The target was a peptidase M15B domain-containing protein from a Verrucomicrobiota bacterium. Its site combined a largely helical face with neighbouring loops, and the binder was an antibody Fv.

Target sequence: MSQAKYDERTEQHIASLQPDFADRVRQWLAECRQQGLNPYIHFGSRSIEEQRKLRQKFLAGGPKAVDPERSYHCYGRAFDWVNITDADGGDAGLAWDDDKTYAKGTHIGAQFQIVGIGSGDNDHLQDARFGTFADLPRSEFGSFPA

Starting design: VH: QVQLQQSGAELVRPGTSVKISCKASGYDFILREMGWVKQRPGHGLEWIGDILPAKGNTNYNEKFKGKATLTADTSSSTAYMQLSSLTSEDSAVYFCATFNPLGSYWGQGTTLTVSS VL: DIQMTQSSSSFSVSLGDRTTITCKASEDIFPSVAWFQQKPGNAPRLLISGANRLQTGVPSRFSGSGSGKDYTLSITSLQTEDVATYYCQQQFLSPLTFGGGTKLEIK

Structure prediction before any mutation:
């Protein structure tokens, strides 16, 4: 996949976020690039139905997933990312296992009220303006730009 | 308002185990790593480990592997640290805390005294 | 593991003086450094995050700086309430290690 294709997908995912958060994510992306990172945002907003499927897989013994009401992705308030090290290298050109690179992205996020949830889920960043899922606007649940 | 409320002081004998609790409120306990810190007089602060309650993932300082076990109960928003095979070197104040670039919240501390 | 070294364990300073406390990391930590103040009987209090980001409610006489492996906490115009032990912590990679602490005393 090319840099241009990664950029297109990154923009599609940013566009799926709530507008005020999308603006801060674009600032985060620009600052990351200024500091020598090249983020690919591989996921943004998630539908309630998609999150329910993940929850059902967890309840059946699969990877942990929270209820949709607890997922910032379901409010357009979270994204998942990975650093591109070689845009022409396919999956091997993405830094999926590079804890240092994820830590840099998380550190940069603080300037824009973007926060991680810990090293147990490195690629996940979310809107720090909401300290708990109960603070998320209920009108945003399952309702984000399409 | 974030609050981390720890269980009370413990006086225990060597060779036993103890479980210290940390009840969280005012933030999203499930989606935020909880860390634990040991402080002995004259020895400063030592990071023990952390847990992400949403996934159950833990990280331990190598010095505390086999000594400390971290768990979380998402239904009660309570983190736990169990210390096993206690010796006098385990006598300390123990803190639960969160660490991120935007802020850090600390429990009040739990004093553990291991006395024969 | 990343080691954090505070070279001075304690020192005495005069009221109103400028004081610096240093912290050295064993490797580059991409200024992911926090500074804590601790007074006896209390939990540590966060002063500075990200090497230089002053926390809300912390007096402006506190500041932080540094990059790479070398970081400093500065206190201008020292006050009596600044008598405490100060710890650096790297927040870059687990384990999130602390420095050994530096105790400030008033002459």
């Amino acid at each position: 996949m090319s840099q241009a294709k990664y950029d297109e997908r990154t923009e599609q995912h940013i566009a799926s976020l709530q507008p005020d958060f999308a603006d801060r994510v674009r600032q985060w992306l620009a600052e990351c690039r200024q500091q020598g990172l090249n983020p690919y945002i591989h996921f943004g907003s998630r539908s309630i139905e998609e999150q329910r499927k993940l929850r059902q897989k967890f309840l059946a013994g699969g990877p942990k997933a929270v209820d949709p009401e607890r997922s910032y992705h379901c409010y357009g308030r979270a994204f998942d990312w990975v650093n591109i090290t070689d845009a022409d290298g396919g999956d091997a050109g993405l830094a999926w296992d590079d804890d240092k690179t994820y830590a840099k992205g998380t550190h940069i996020g603080a300037q824009f009220q973007i926060v991680g949830i810990g090293s147990g889920d490195n690629d996940h960043l979310q809107d720090a303006r909401f300290g708990t899922f109960a603070d998320l606007p209920r009108s945003e649940f399952g309702s984000f730009p399409a | 308002q974030v609050q981390l409320q720890q269980s009370g002081a413990e006086l225990v004998r060597p060779g036993t185990s103890v479980k210290i609790s940390c009840k969280a409120s005012g933030y999203d306990f499930i989606l935020r790593e909880m860390g634990w810190v040991k402080q002995r007089p004259g020895h400063g602060l030592e990071w023990i480990g952390d847990i992400l309650p949403a996934k159950g993932n833990t990280n331990y300082n190598e010095k505390f592997k086999g000594k400390a076990t971290l768990t979380a109960d998402t239904s009660s928003s309570t983190a736990y640290m169990q210390l096993s095979s206690l010796t006098s070197e385990d006598s300390a104040v123990y803190f639960c805390a969160t660490f991120n670039p935007l802020g850090s919240y600390w429990g009040q501390g739990t004093t553990l005294t291991v006395s024969s | 593991d990343i080691q954090m070294t505070q070279s001075s364990s304690s020192f005495s300073v005069s009221l109103g003086d400028r004081t610096t406390i240093t912290c050295k990391a064993s490797e580059d930590i991409f200024p992911s450094v926090a500074w804590f103040q601790q007074k006896p009987g209390n939990a540590p209090r966060l002063l500075i995050s990200g090497a230089n980001r002053l926390q809300t409610g912390v007096p402006s006489r506190f500041s932080g700086s540094g990059s790479g492996k070398d970081y400093t906490l500065s206190i201008t115009s020292l006050q009596t309430e600044d008598v405490a032990t100060y710890y650096c912590q790297q927040q870059f990679l687990s384990p999130l290690t602390f420095g050994g602490g530096t105790k400030l005393e008033i002459k």

Numbering runs sequentially along each chain; binder residues are marked heavy or light, and unmarked residues are the target's. All structures and binding changes were computed by modelling each variant, and none was measured.

## Candidate 1: light 32

With light S32A, the binder was predicted to bind better than the starting design, and the mutation was kept. In CDR-L1, a hydrogen bond to His107 gave way to packing against it, while heavy Pro101 gained contact with Thr106. A small nonpolar group apparently suited this helical surface.

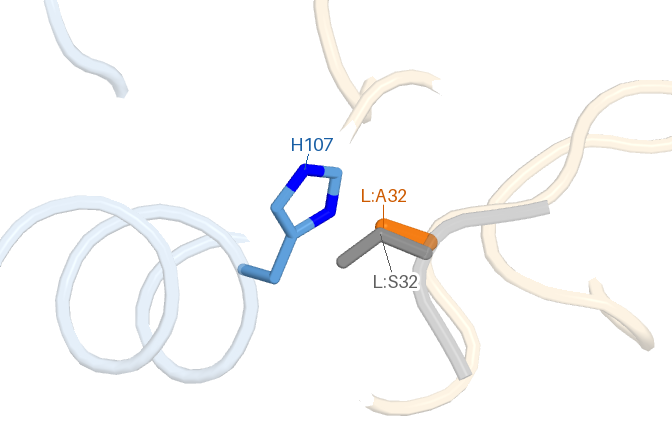
Light S32A beside His107, with the old side chain gray, the new one orange and the target blue. Each close-up shows one of several predicted models, with close polar atoms joined by dashes; the discussion ignores those that don't recur across predictions.

## Candidate 2: heavy 32, 33 and 52

In the variant with heavy R32H, E33I and L52F, predicted recognition was far poorer. Heavy Glu33 had hydrogen-bonded to Ser119 and Gly120, heavy Leu52 had packed alongside, and heavy Arg32 had only grazed Ile117. Isoleucine cannot form side-chain hydrogen bonds, but without a reliable model the cause remained unassigned.

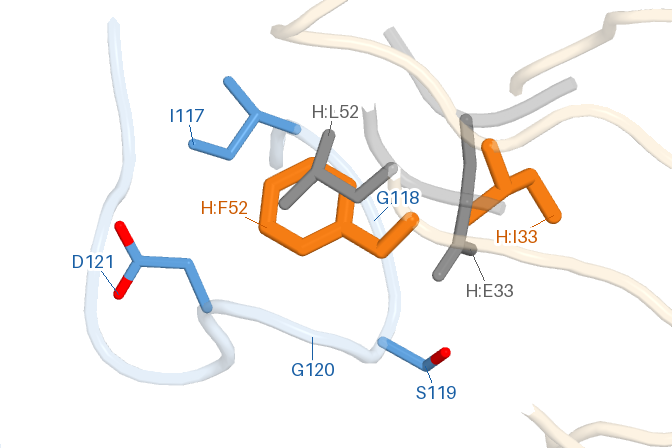
Heavy E33I and L52F beside target residues Ile117 to Asp121.

## Candidate 3: heavy 55, light 91 and 93

Heavy K55S with light Q91D and L93S left a large predicted advantage to the best design so far. No convincing complex emerged. Heavy Lys55 had formed a salt bridge with Asp121, light Gln91 a backbone hydrogen bond to His107, and light Leu93 had covered Asp99 and Lys100. Losing charge pairing and packing together may have been responsible.

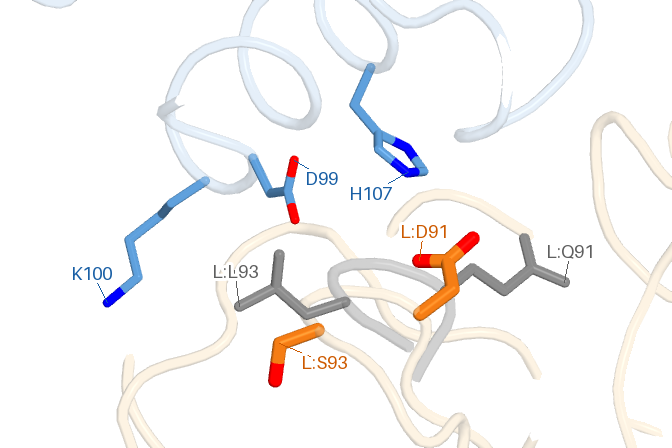
Light Q91D and L93S, overlaid on the earlier pose, near Asp99, Lys100 and His107.

## Candidate 4: heavy 52 and 56, light 93

Heavy L52R and G56A with light L93Y gave a likely poorer binder. Heavy Arg52 gained a salt bridge to Asp121, but heavy Leu31 and Glu33 lost contacts with Ile117. Light Tyr93 retained Lys100 but not Asp99, and heavy Ala56 made no stable contact. The new charge pair seemingly could not offset these losses.

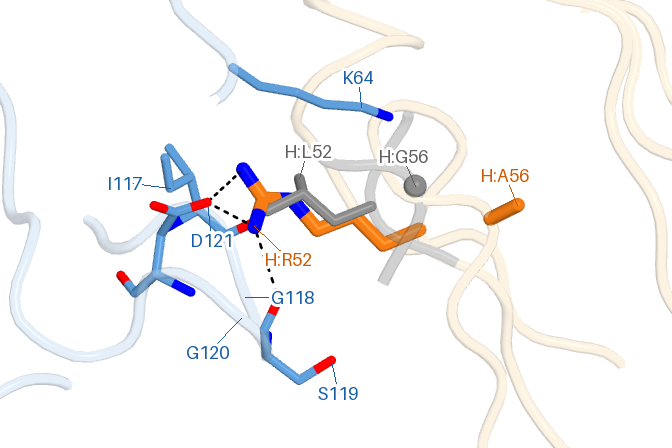
Heavy L52R and G56A near Lys64 and target residues Ile117 to Asp121.

## Candidate 5: light 30, 32 and 92

In the light F30P, A32F and F92L variant, modelled recognition fell far below that of the best design so far. The original phenylalanines had covered the helical face around Lys104. Removing both rings while enlarging the residue beside His107 plausibly spoiled the fit, although the placement was too uncertain to tell.

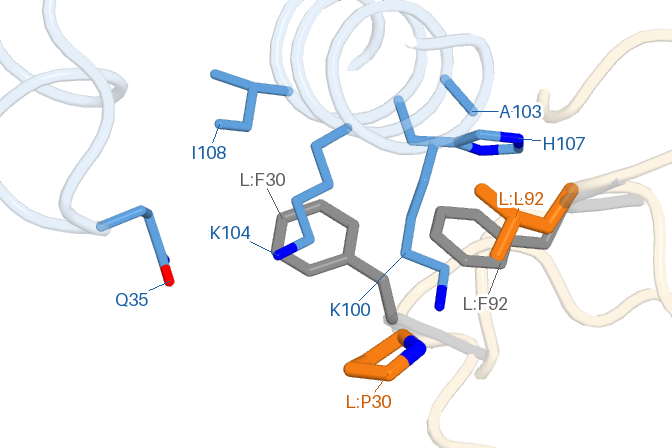
Light F30P and F92L, overlaid on the earlier pose, near Lys100, Lys104, His107 and Ile108.

## Candidate 6: heavy 28, 31 and 101

The binder with heavy D28Y, L31Y and P101Y was expected to bind far less avidly. The original residues had packed against Thr132, against Tyr72 and Ile117, and against Thr106 and His107, respectively. The bulky tyrosines may have crowded these surfaces, but no dependable pose was obtained.

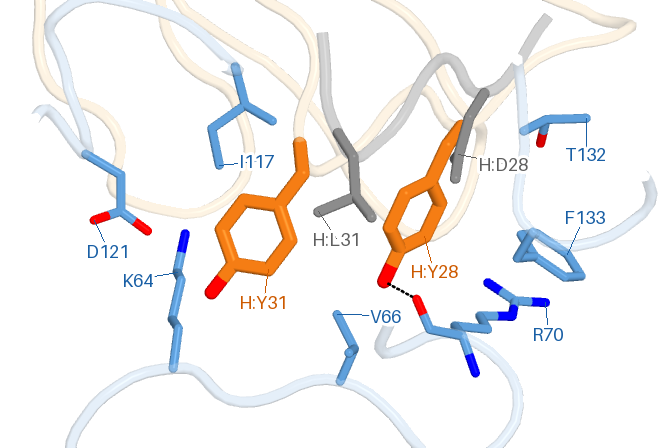
Heavy D28Y and L31Y near Val66, Arg70, Ile117 and Thr132.

## Candidate 7: heavy 33, light 30 and 32

With heavy E33D and light F30W and A32T, predicted binding ended up worse. Both light positions kept their partners, whereas the shorter heavy Asp33 lost hydrogen bonds to the Gly120 backbone and Ser119 side chain. Reduced reach was a plausible but unisolated cause.

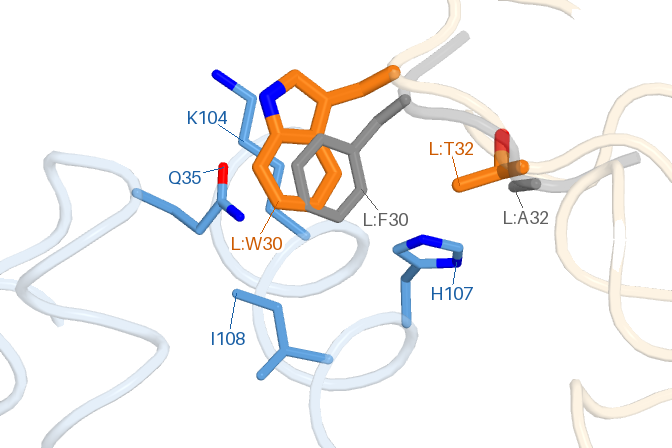
Light F30W and A32T beside Gln35, Lys104, His107 and Ile108.

## Candidate 8: heavy 33

In the heavy E33Q variant, predicted recognition was poorer. This CDR-H1 residue still bonded to Ile117 and the Ser119 side chain, but no longer to the Ser119 and Gly120 backbone. Heavy Asn57 also lost its bond to Gly120. A carboxylate probably suited the loop's backbone NH groups better than a neutral amide.

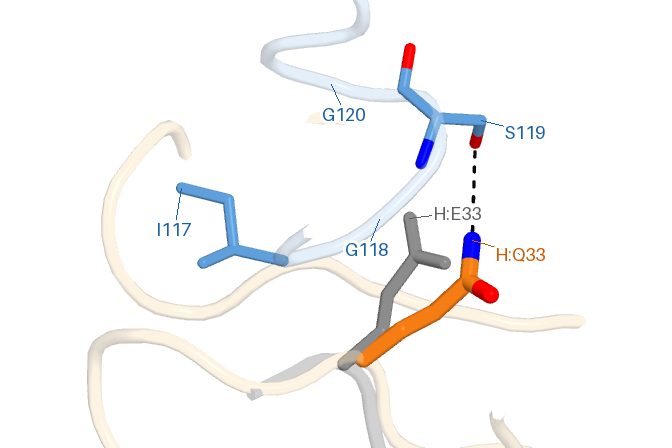
Heavy E33Q beside target residues Ile117 to Gly120.

## Candidate 9: heavy 100

For heavy N100W, the prediction strongly favored the best design so far. In CDR-H3, asparagine had packed against Val115, whereas tryptophan only brushed Gly131. Heavy Leu102 also left Val115, although heavy Pro101 reached it, suggesting that the large ring displaced the loop.

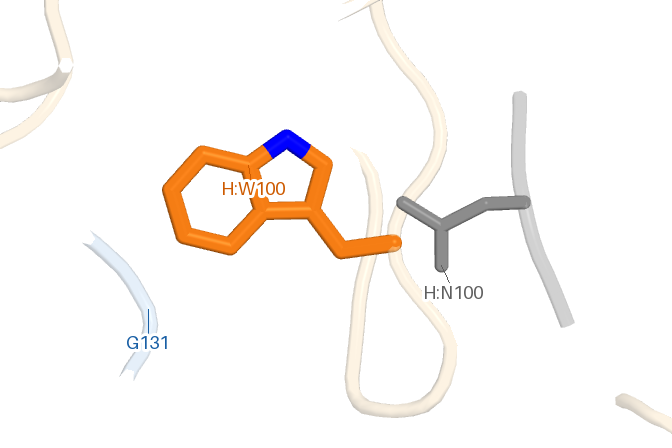
Heavy N100W near Gly131, with the old binder overlaid on the new pose.

## Candidate 10: heavy 102

Heavy L102E made a likely much poorer binder. Leucine in CDR-H3 had rested on Ala110 and Val115, while glutamate found no lasting partner. This nonpolar patch presumably offered nothing to repay stripping water from a charge.

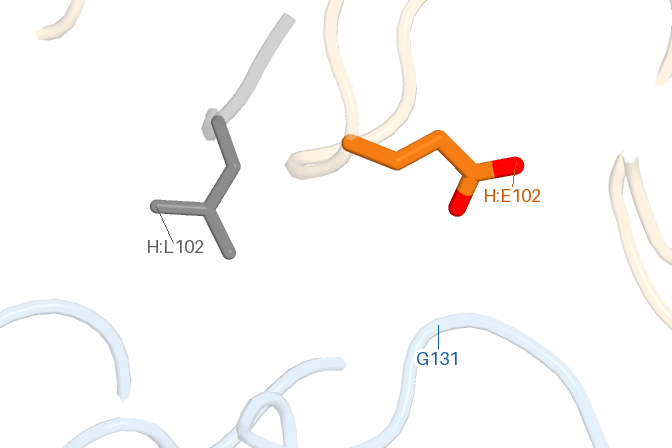
Heavy L102E near Gly131, with the old binder overlaid on the new pose.

## Candidate 11: heavy 33, 54 and 56

In the heavy E33Q, A54L and G56D variant, modelled recognition improved, and all three mutations were carried forward. Two CDR-H2 positions that had scarcely reached Lys64 now engaged it, heavy Leu54 by packing and heavy Asp56 through a salt bridge. Heavy Gln33 lost its bonds to Ser119 and Gly120. Since E33Q alone had been unfavorable, the gain probably came from the CDR-H2 pair, whose separate shares were unknown.

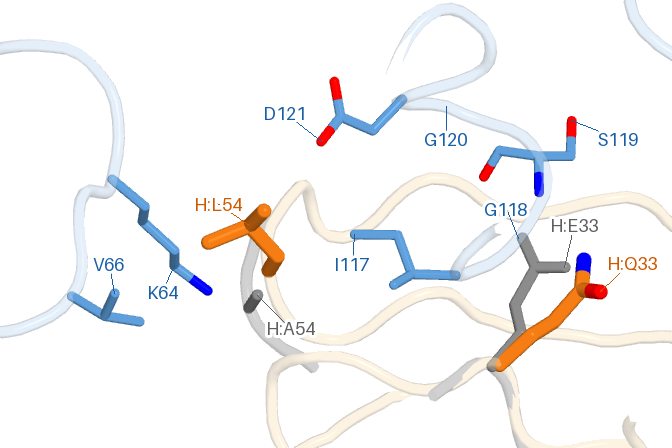
Heavy E33Q and A54L near Lys64, Val66 and target residues Ile117 to Asp121.

## Candidate 12: light 30

The binder with light F30L was expected to bind less avidly than the new best design. Phenylalanine had spanned Gln35, Lys104, His107 and Ile108, whereas leucine retained only Lys104. This broad surface seemed to need a ring's area as well as hydrophobicity.

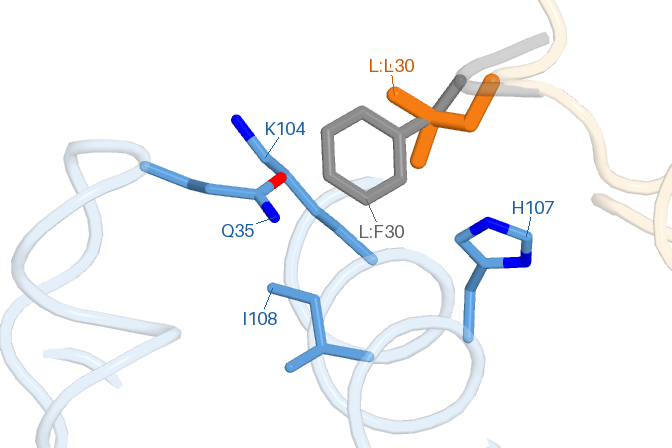
Light F30L beside Gln35, Lys104, His107 and Ile108.

## Candidate 13: heavy 30 and 34

With heavy I30L and M34L, predicted binding ended up better, and both were retained. In CDR-H1, heavy Leu30 met Val66 as isoleucine had, and heavy position 34 stayed out of contact. Heavy Lys55 gained packing with Asp121, and the framework's heavy Thr74 hydrogen-bonded to Lys64. The mutated residues' own contacts did not explain the gain, which may have reflected loop adjustment.

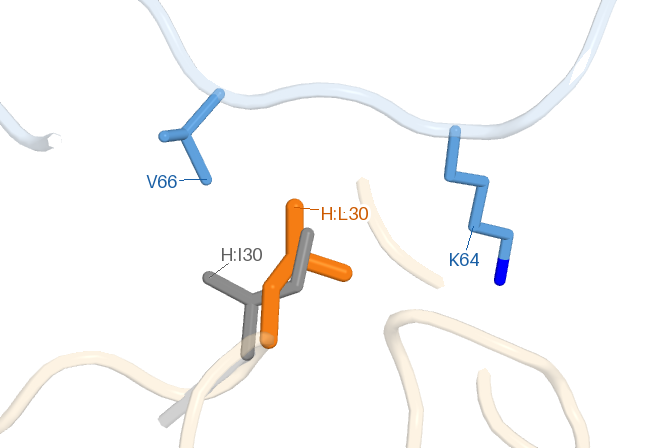
Heavy I30L near Lys64 and Val66.

## Candidate 14: light 52

In the light N52S variant, predicted recognition was about the same, and the mutation was not adopted. Neither side chain at this CDR-L2 position held a contact with the target, consistent with the neutral result.

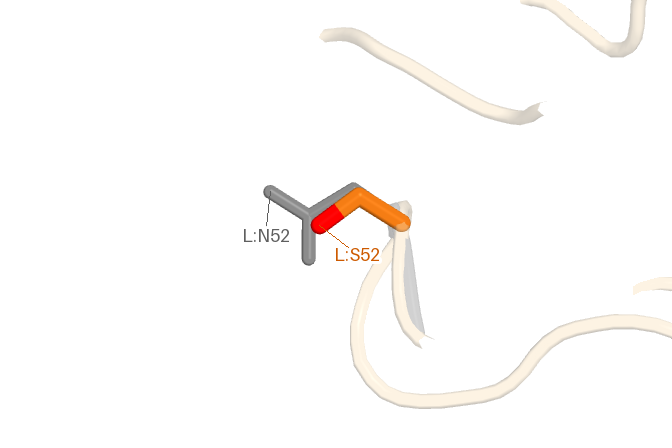
Light N52S, with no target residue close enough to draw.

## Candidate 15: heavy 52

Heavy L52V left a large computed advantage to the best design so far. Leucine had lain along Ile117, Ser119, Gly120 and Asp121, whereas valine merely skimmed Ser119 and Gly120, and nearby contacts with Lys64 rearranged. The shorter side chain probably left a gap against the loop.

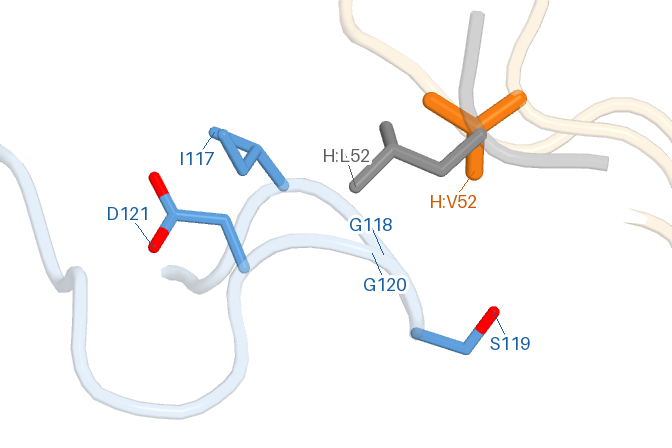
Heavy L52V beside target residues Ile117 to Asp121.

## Candidate 16: light 92

Light F92D gave a likely much poorer binder. In CDR-L3, phenylalanine had packed against Lys100, Ala103 and Lys104. Aspartate made only glancing contacts and no salt bridge, and light Phe30 lost Gln35 and Ile108. These lysines apparently served chiefly as a hydrocarbon surface for the ring.

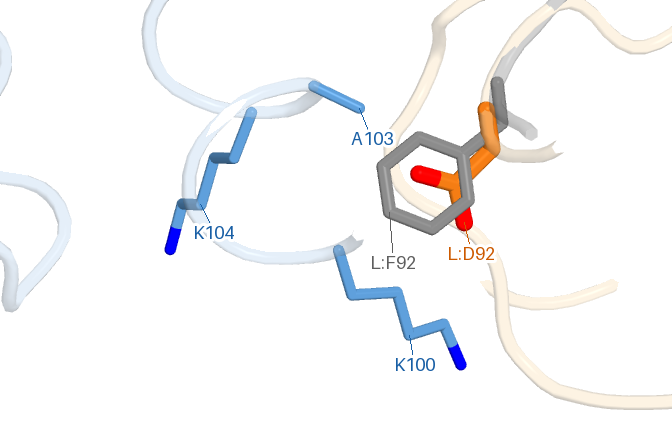
Light F92D beside Lys100, Ala103 and Lys104.

## What the predictions favored

Candidate 13 was the best overall, with far better predicted binding than the start and a confidently modelled interface. It carried light S32A and heavy I30L, E33Q, M34L, A54L and G56D.

Final design: VH: QVQLQQSGAELVRPGTSVKISCKASGYDFLLRQLGWVKQRPGHGLEWIGDILPLKDNTNYNEKFKGKATLTADTSSSTAYMQLSSLTSEDSAVYFCATFNPLGSYWGQGTTLTVSS VL: DIQMTQSSSSFSVSLGDRTTITCKASEDIFPAVAWFQQKPGNAPRLLISGANRLQTGVPSRFSGSGSGKDYTLSITSLQTEDVATYYCQQQFLSPLTFGGGTKLEIK

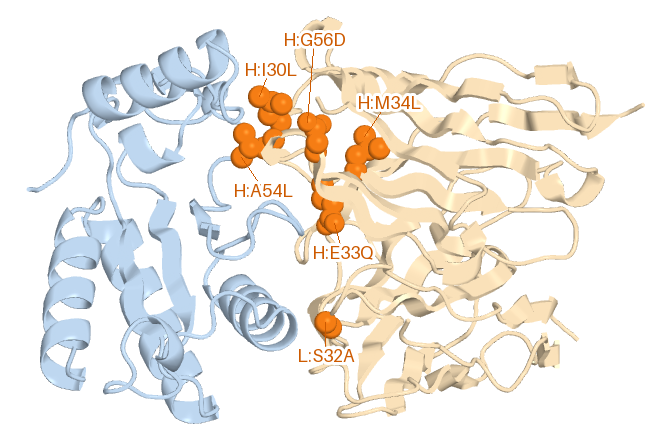
The final complex, with the target pale blue, the binder pale orange and side chains differing from the start as orange spheres.

On the helical face, the predictions favored aromatic rings at light 30 and 92 and a small alanine at light 32. Near Val115, they favored a compact residue at heavy 100 and a hydrophobic one at heavy 102. The Ile117 to Asp121 loop suited leucine at heavy 52, with heavy Lys55 pairing with Asp121. Glutamate was preferred at heavy 33 in isolation, although glutamine was tolerated when heavy Leu54 and Asp56 engaged Lys64. The changes to avoid were shrinking light Phe30 or heavy Leu52, adding a large ring at heavy 100, and placing acidic groups at light 92 or heavy 102, where nonpolar packing appeared to carry the interface.